Side-chain requirements for an antibody against an acidic acyl carrier protein

A surface rich in carboxylates poses a difficult problem for a binder, because any charge it covers loses water and needs a polar partner in return. The site considered here, on the acyl carrier protein of Phaeodactylum tricornutum, mixed such groups with exposed leucine, valine and methionine side chains across helices and adjoining loops. The binder was an antibody Fv. Every structure and binding outcome described here came from computation rather than experiment.

Target sequence: MKDNFTRLQSIVGKQLGIDPSKVKLESDFGRELGADSLDVVELVMAIEDEFEVNIEDQSASQIATVQDVLNYLERN

Starting design: VH: QVQLQESGPGLVKPSETLSLTCTVSGFLSIKSLYHWVRQAPGKGLEWLGVIDALGHTAYNTPFTSRLTISVDTSKNQFSLKLSSVTAADTAVYYCARTGRVNINHWGQGTLVTVSS VL: EIVLTQSPDFQSVTPKEKVTITCRASQSSYLPVHWYQQKPDQSPKLLIKHTSTLLSGIPSRFSGSGSGTDFTLTINSLEAEDAATYYCQQNDHSLYTFGQGTKLEIK

Predicted starting complex, target first:
């Protein structure tokens, strides 16, 4: 079974059109990966689909980095 | 089940502004994107633009000078204004929503005819 | 800006035959392609997300594949109900592009 980080790299790569191996734990979606606010909305939706979770609007608004997503998944 | 319904005038005069509203069942979620797509008679789909619940937009390049998309979360609506219309803007206009699986909820579409 | 070019524009096909529709992106990327079906006088319907993943309720005769610039939608045994126009779509940083469409008719 692939770990959550590897699965998240794949999602981010597909959503932003970048090589998944360039996605690191500390990567900021906006500053480093070039995601605008609309891209982040799409990323949250893809994460919900892959991991079968519901990220409430309040939690979704606090996501900025790959690590933020992994932290959310570990607590939920 | 999310449902979307377009509303607005079906006839617009040349040089005037085409104005449409989409009403979304439930609420406008910050986890969703809301689109306008049109289809001229006998032609293919043409994406016009997108808005999130906070008002951030992106527009298809040919429309950046004429198109405004806006959102009213208190009414669960988003809207389209297309200025300076011509006969080439005659089309069926769809509102649509991106869910977990890309654009997966579409309105029924409303025909807007540009004619004097 | 990505341009999606589909081939063919139109095809008349016999039931039970295999149909292949191609979509070519003007730029190579890691972006997937999504496929939509539109029957006459209906709104578009998403069939395939992320190049190859069928949505729930879509018949298994539909499949998708591809990467980079070249993508394919395949219908392995055409049914009469599959007569429709098919569109590929890509989005890059929230800018969405549809292919021009491929119309399938039943002979």
């Amino acid at each position: 079974m692939k770990d959550n980080f590897t699965r998240l790299q794949s999602i981010v790569g597909k959503q932003l059109g970048i090589d998944p191996s360039k996605v690191k734990l500390e990567s900021d979606f906006g500053r480093e990966l070039g995601a605008d606010s609309l891209d982040v909305v799409e990323l949250v939706m893809a994460i919900e689909d892959e991991f079968e979770v519901n990220i409430e609007d309040q939690s979704a608004s606090q996501i900025a980095t790959v690590q933020d997503v992994l932290n959310y998944l570990e607590r939920n | 089940q999310v449902q979307l319904q377009e509303s607005g005038p079906g006839l617009v005069k040349p040089s005037e502004t085409l104005s449409l509203t989409c009403t979304v069942s439930g609420f406008l979620s910050i986890k969703s994107l809301y689109h306008w797509v049109r289809q001229a008679p006998g032609k293919g789909l043409e994406w016009l633009g997108v808005i999130d619940a906070l008002g951030h937009t992106a527009y298809n390049t040919p429309f950046t000078s004429r198109l405004t998309i806006s959102v009213d979360t208190s009414k669960n609506q988003f809207s389209l204004k297309l200025s300076s219309v011509t006969a080439a803007d005659t089309a069926v206009y769809y509102c649509a929503r991106t869910g977990r699986v890309n654009i997966n909820h579409w309105g029924q579409g409303t025909l807007v005819t540009v004619s004097s | 800006e990505i341009v999606l070019t589909q081939s063919p524009d139109f095809q008349s096909v016999t039931p039970k035959e295999k149909v292949t529709i191609t979509c070519r992106a003007s730029q190579s990327s890691y972006l997937p392609v999504h496929w939509y079906q539109q029957k006459p006088d209906q709104s578009p319907k998403l069939l395939i997300k992320h190049t190859s993943t069928l949505l729930s309720g879509i018949p298994s005769r539909f499949s998708g594949s591809g990467s980079g610039t070249d993508f394919t939608l395949t219908i392995n045994s055409l049914e009469a109900e599959d007569a429709a126009t098919y569109y590929c779509q890509q989005n890059d940083h929230s800018l969405y592009t549809f292919g021009q469409g491929t119309k399938l008719e039943i002979k």

Heavy- and light-chain residues carry the prefixes H: and L:, and target residues carry none. Numbering is sequential along each chain and follows no antibody convention. Each candidate was made from, and compared with, the best design up to that point, called the parent.

1. The first edit was R to K at position H:100, in CDR-H3, where arginine lay against E48 and D49 and hydrogen-bonded to the backbone of V53. The variant showed essentially unchanged predicted binding, and the parent was kept. Lysine retained only the D49 contact, which suggested that the other interactions of arginine added little.

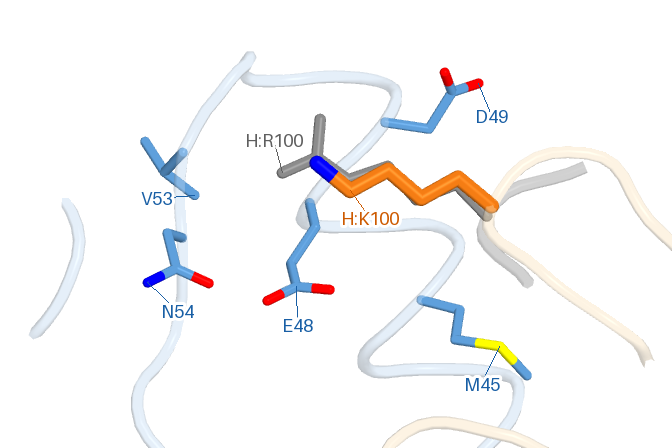
R to K at position H:100 near E48, D49 and V53, with the old side chain gray, the new one orange and target residues blue. In every panel, a dashed line is a polar contact in that particular model; the discussion ignores those that don't recur across predictions.

2. This candidate combined K to R at position H:31 with Y to E at position L:30. The lysine had formed a salt bridge with E48 and hydrogen bonds to N54 and the I55 backbone, while the tyrosine had covered the G17–P20 stretch and hydrogen-bonded to D19. With both edits in place, modelled binding was weaker than for the parent. Arginine bridged E48 and D57 but lost the N54 bond, and glutamate found no lasting contact. Losing the aromatic ring was a plausible cause, although neither edit was isolated.

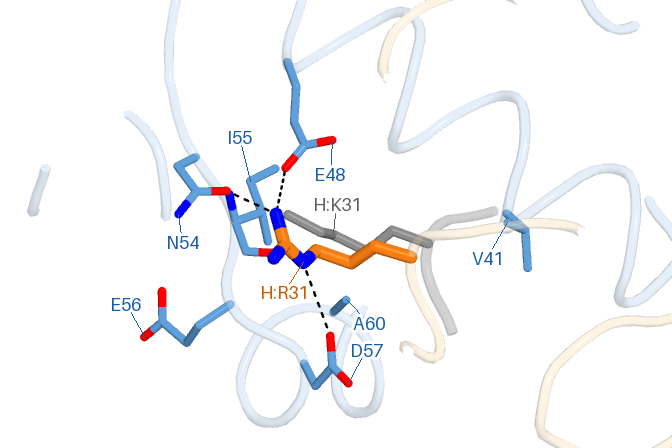
K to R at position H:31, with E48, N54, I55 and D57.

3. The edit N to K at position L:91 replaced a CDR-L3 asparagine that only grazed E42. According to the prediction, the variant bound better than the parent, which it replaced. Lysine formed salt bridges with D39 and E42 and a hydrogen bond to the Q15 backbone, while L:S94 gained a bond to D36. A longer, cationic side chain probably suited carboxylates that asparagine could hardly reach.

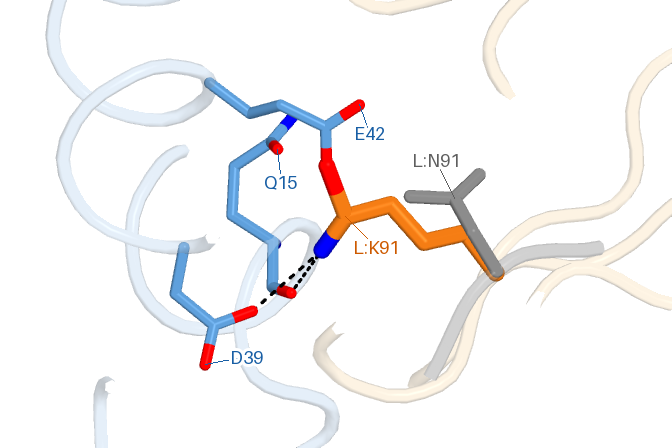
N to K at position L:91, with Q15, D39 and E42.

4. The edit R to A at position H:100 shortened a side chain resting against E48 and D49. So edited, the antibody was expected to bind about as strongly, and the parent was retained. Alanine still touched D49. Even beside acidic residues, a positive charge here seemed dispensable.

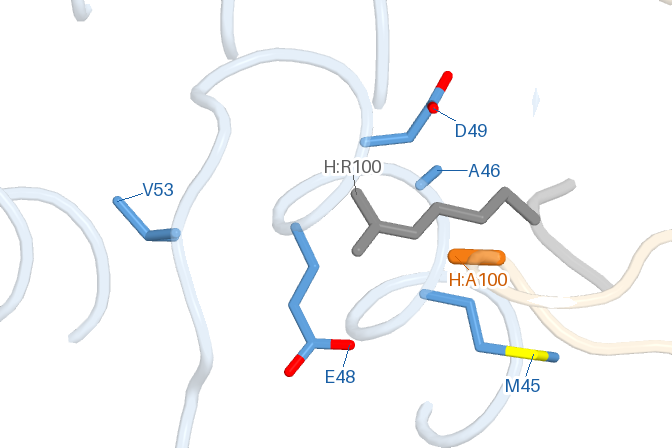
R to A at position H:100, with E48 and D49.

5. The edit V to P at position H:101 changed a CDR-H3 valine in marginal contact with D49. Assessed against the target, the variant gave a predicted gain in affinity and became the parent. Proline settled against A46, although L:K91 lost its bond to Q15. The ring may have fitted the helix surface at this small alanine while also restraining the antibody loop.

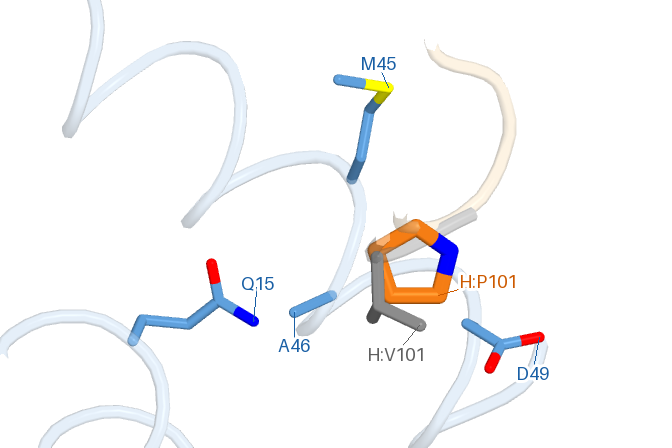
V to P at position H:101, with M45, A46 and D49.

6. In CDR-H2, D to T at position H:52 replaced an aspartate lying against L38. Taken on its own, the edit appeared to disfavor computed binding and was dropped. Threonine kept the L38 contact, H:V50 joined it, and L:H93 gained a bond to D39, whereas H:R100 lost its packing against D49. These mixed changes did not explain the result.

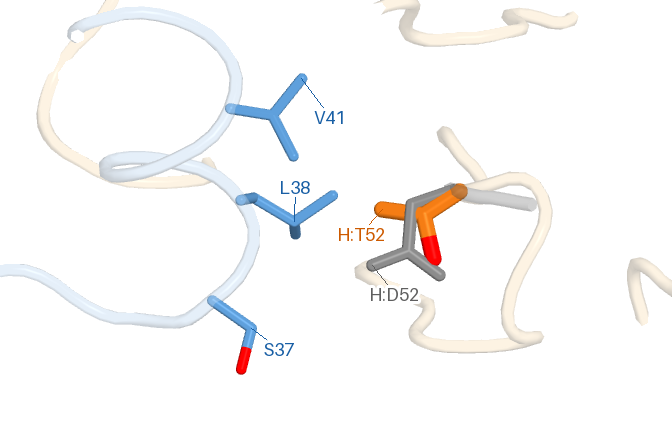
D to T at position H:52, with S37, L38 and V41.

7. The edit P to A at position H:101 removed the ring that sat against A46. This variant showed poorer predicted binding, so proline stayed. Alanine merely brushed M45, and a new bond from H:R100 to the E48 backbone evidently did not compensate. The earlier advantage over valine therefore seemed to reflect the shape or rigidity of proline more than the removal of a branched side chain.

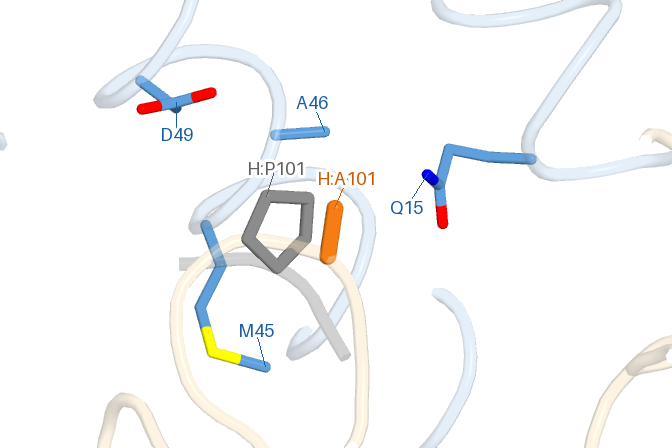
P to A at position H:101, with M45, A46 and D49.

8. In CDR-L3, H to L at position L:93 replaced a histidine in light contact with L16, G34 and D39. With leucine in place, computed binding was weaker than for the parent, and histidine was kept. Leucine nestled against L16 and D39, and L:S94 gained hydrogen bonds to D39, so the contacts alone did not account for the loss. Covering a carboxylate with hydrocarbon may have carried a desolvation cost.

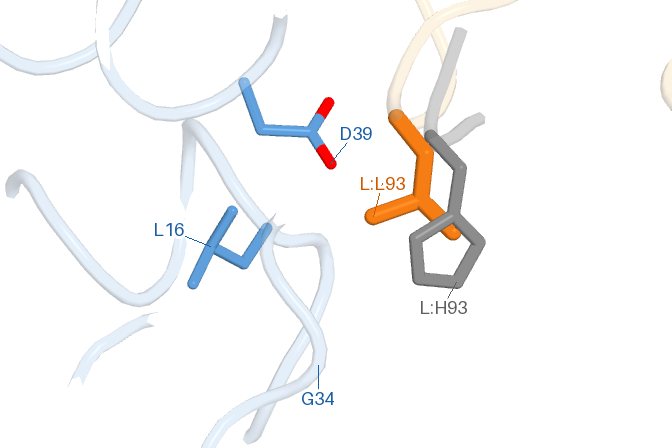
H to L at position L:93, with L16, G34 and D39.

9. The edit P to Y at position L:32 altered a CDR-L1 proline that leaned on K14. The prediction had this variant binding far worse than the parent, and it was discarded. Tyrosine still met K14, leaving no lost contact to explain so large an effect. Its bulk, or the loss of the backbone restraint of proline, may have strained the loop.

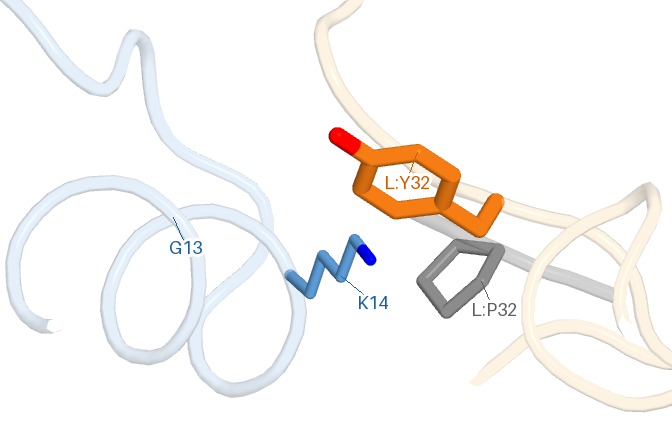
P to Y at position L:32, with G13 and K14.

10. The edit Y to N at position L:96 replaced a CDR-L3 tyrosine hydrogen-bonded to E42. Edited in this way, the antibody was expected to bind about as strongly, and the parent stood. Asparagine made no persistent contact, L:K91 lost its D39 salt bridge and its packing against E42, and H:R100 eased away from D49. The surviving salt bridge between L:K91 and E42 may have been sufficient.

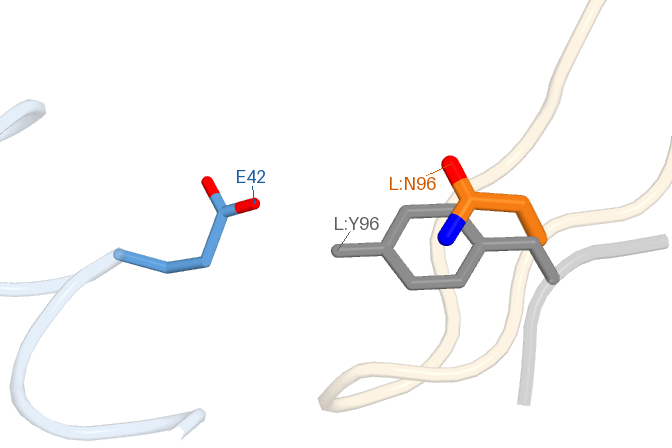
Y to N at position L:96, with E42.

11. This candidate paired N to G at position H:102 with K to Y at position L:49. The CDR-H3 asparagine had made no stable contact, and the framework lysine had formed a salt bridge with D49. Evaluated against the target, the pair gave a computed gain in affinity, and both edits were carried forward. Tyrosine lay against D49 and hydrogen-bonded to it, glycine skimmed E42, and L:H50 gained contact with K14. Better packing or relieved crowding could have contributed, but the credit could not be divided.

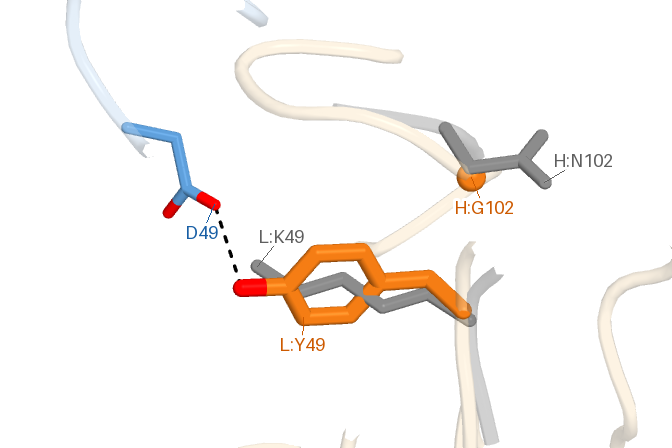
K to Y at position L:49 and N to G at position H:102, with D49.

12. The edit G to Q at position H:102 added a side chain where glycine had scarcely reached E42. By itself, it appeared to disfavor modelled binding, and glycine remained. Glutamine made only glancing contact with Q15, and L:Y49 no longer rested on D49. The added bulk may have disturbed neighboring residues while offering little in return.

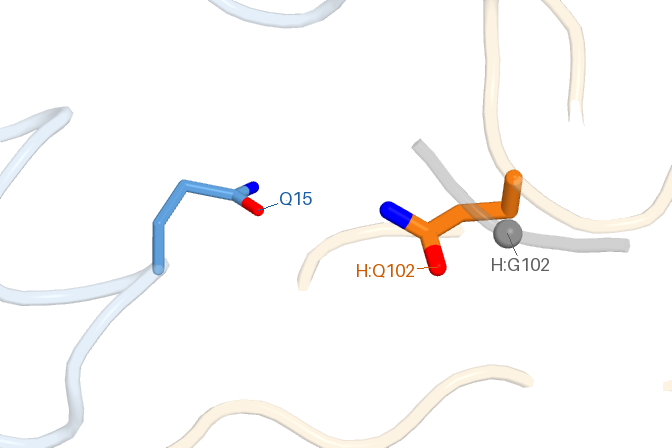
G to Q at position H:102, with Q15.

13. Here G to N at position H:102 accompanied Y to M at position L:30. Glycine had bordered E42, and tyrosine had spanned G17–P20 with a hydrogen bond to D19. The variant showed poorer predicted binding and was set aside. Methionine lost P20 and the D19 bond, and asparagine held no steady contact. H:P101 left A46 and D49, and L:Y49 lost its hydrogen bond, although H:R100 gained a salt bridge with E48 and H:L33 reached L38. Either edit could have been responsible.

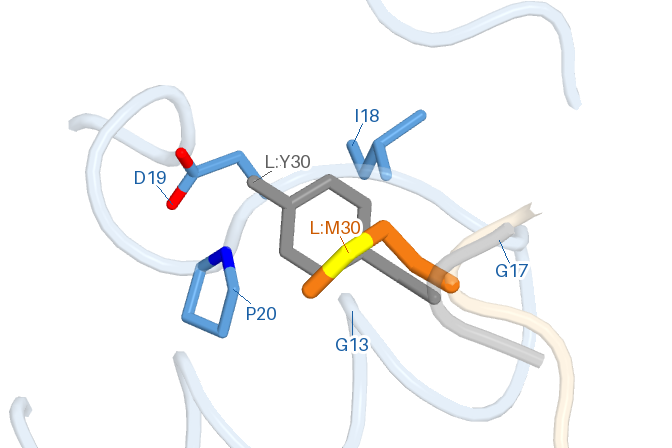
Y to M at position L:30, with G17, I18, D19 and P20.

14. The edit G to S at position H:99 changed a CDR-H3 glycine at the fringe of M45. With serine in place, predicted binding was about the same as for the parent, which was kept. Serine touched M45 just as lightly, suggesting room for a small side chain but no useful partner for its hydroxyl.

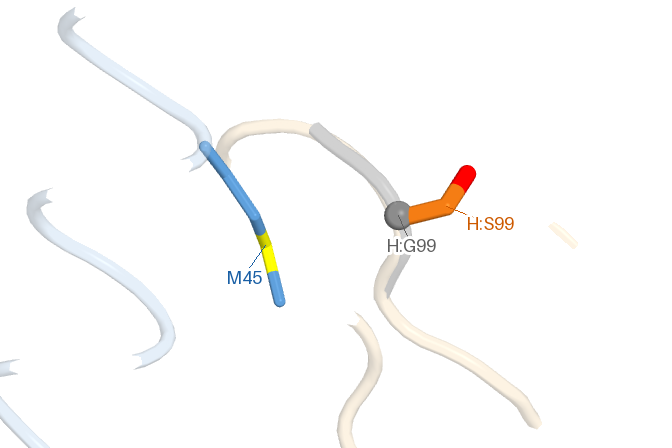
G to S at position H:99, with M45.

15. The edit G to L at position H:102 put a hydrophobic side chain where glycine had grazed E42. According to the prediction, the variant bound worse than the parent, and it was not retained. Leucine found no lasting partner, H:P101 lost A46 and D49, and L:Y49 lost its packing against D49, while H:R100 engaged M45 and E48. Together with the glutamine result, this pointed to limited space, whatever the polarity of the side chain.

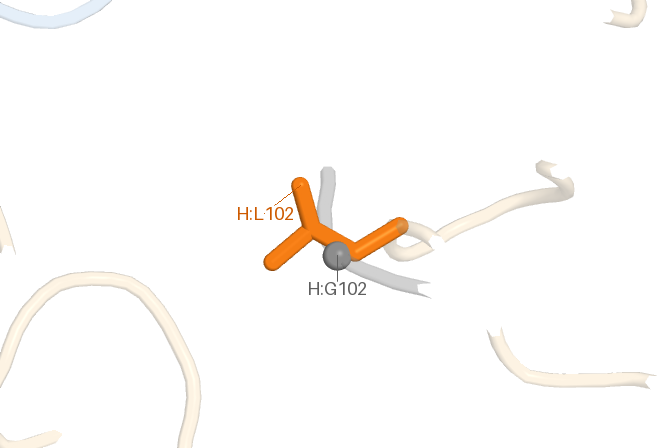
G to L at position H:102, with no target residue close enough to be drawn.

16. This candidate joined P to Q at position H:101 with S to T at position L:94. Proline had rested on A46 and D49, while serine had touched L38 and hydrogen-bonded to D36. With these edits the antibody was expected to bind less strongly, so neither was kept. Glutamine bonded to D49 but gave up A46, and threonine kept L38 but lost the D36 bond. L:Y49 also lost its packing against D49, though H:R100 gained contacts with E48 and D49. The loss of A46 echoed candidate 7, but the edits were not separated.

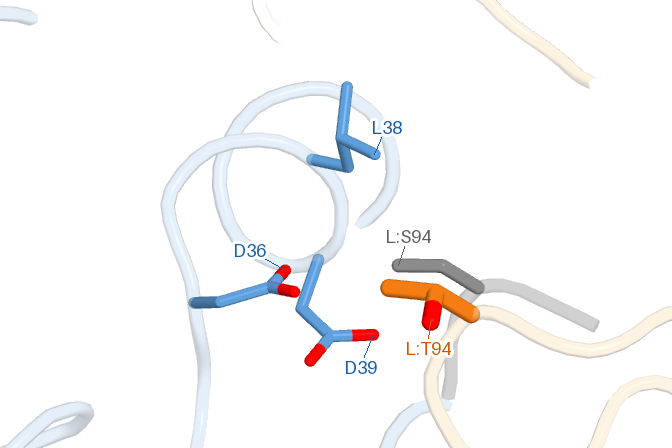
S to T at position L:94, with D36, L38 and D39.

17. In CDR-H1, S to A at position H:32 replaced a serine in slight contact with V41 and M45. Assessed against the target, the variant gave no appreciable change in computed affinity, and serine stayed. Alanine made the same faint contacts, so the hydroxyl probably contributed little.

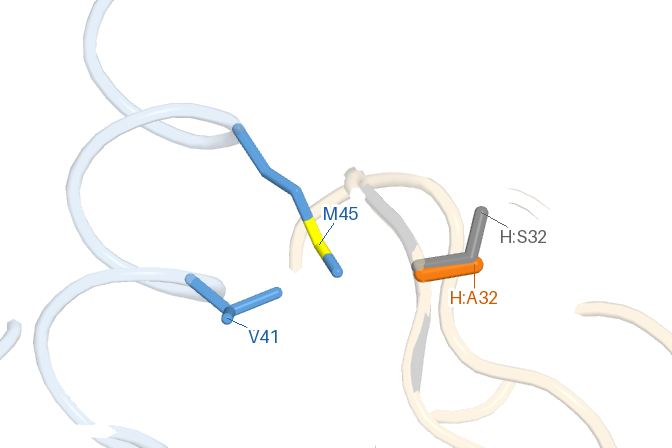
S to A at position H:32, with V41 and M45.

18. The edit I to E at position H:30 replaced a CDR-H1 isoleucine lying against D57. Taken alone, it appeared neutral for predicted binding, and the parent was retained. Glutamate kept the contact despite bringing like charges together, perhaps because water screened the repulsion there.

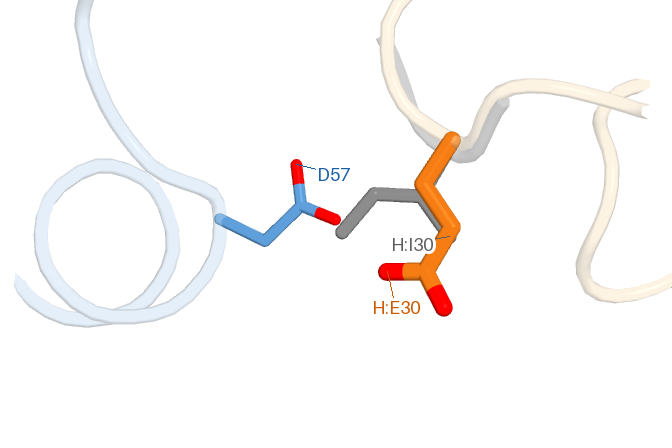
I to E at position H:30, with D57.

The best design overall was candidate 11, which was predicted to bind far better than the start and had a confidently modelled interface. It carried N to K at position L:91, V to P at position H:101, N to G at position H:102 and K to Y at position L:49.

Final design: VH: QVQLQESGPGLVKPSETLSLTCTVSGFLSIKSLYHWVRQAPGKGLEWLGVIDALGHTAYNTPFTSRLTISVDTSKNQFSLKLSSVTAADTAVYYCARTGRPGINHWGQGTLVTVSS VL: EIVLTQSPDFQSVTPKEKVTITCRASQSSYLPVHWYQQKPDQSPKLLIYHTSTLLSGIPSRFSGSGSGTDFTLTINSLEAEDAATYYCQQKDHSLYTFGQGTKLEIK

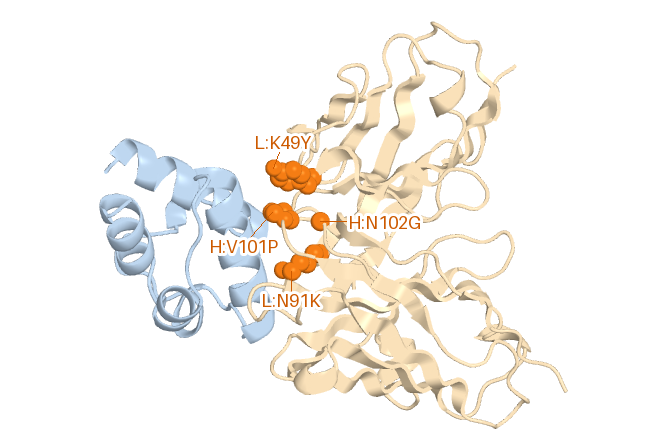
The final complex, with the target pale blue, the binder pale orange and the side chains that differ from the start as orange spheres.

Against this target, the predictions favored selective placement of positive charge. Lysine suited L:91, facing D39 and E42, whereas the charge at H:100 was dispensable. Further along the same helix, they favored proline at H:101 against A46, and glycine at H:102 together with tyrosine at L:49 against D49. They also favored keeping proline at L:32, aspartate at H:52 and histidine at L:93. Tyrosine at L:30 over G17–P20, lysine at H:31 beside E48 and serine at L:94 beside D36 carried further parts of the interface, although these were changed only in paired edits.

The substitutions tried at H:30, H:32, H:99, H:100 and L:96 made little predicted difference. The changes to avoid, by these predictions, were a large side chain at H:102, loss of the ring at H:101, threonine at H:52, leucine at L:93 and, above all, tyrosine in place of proline at L:32.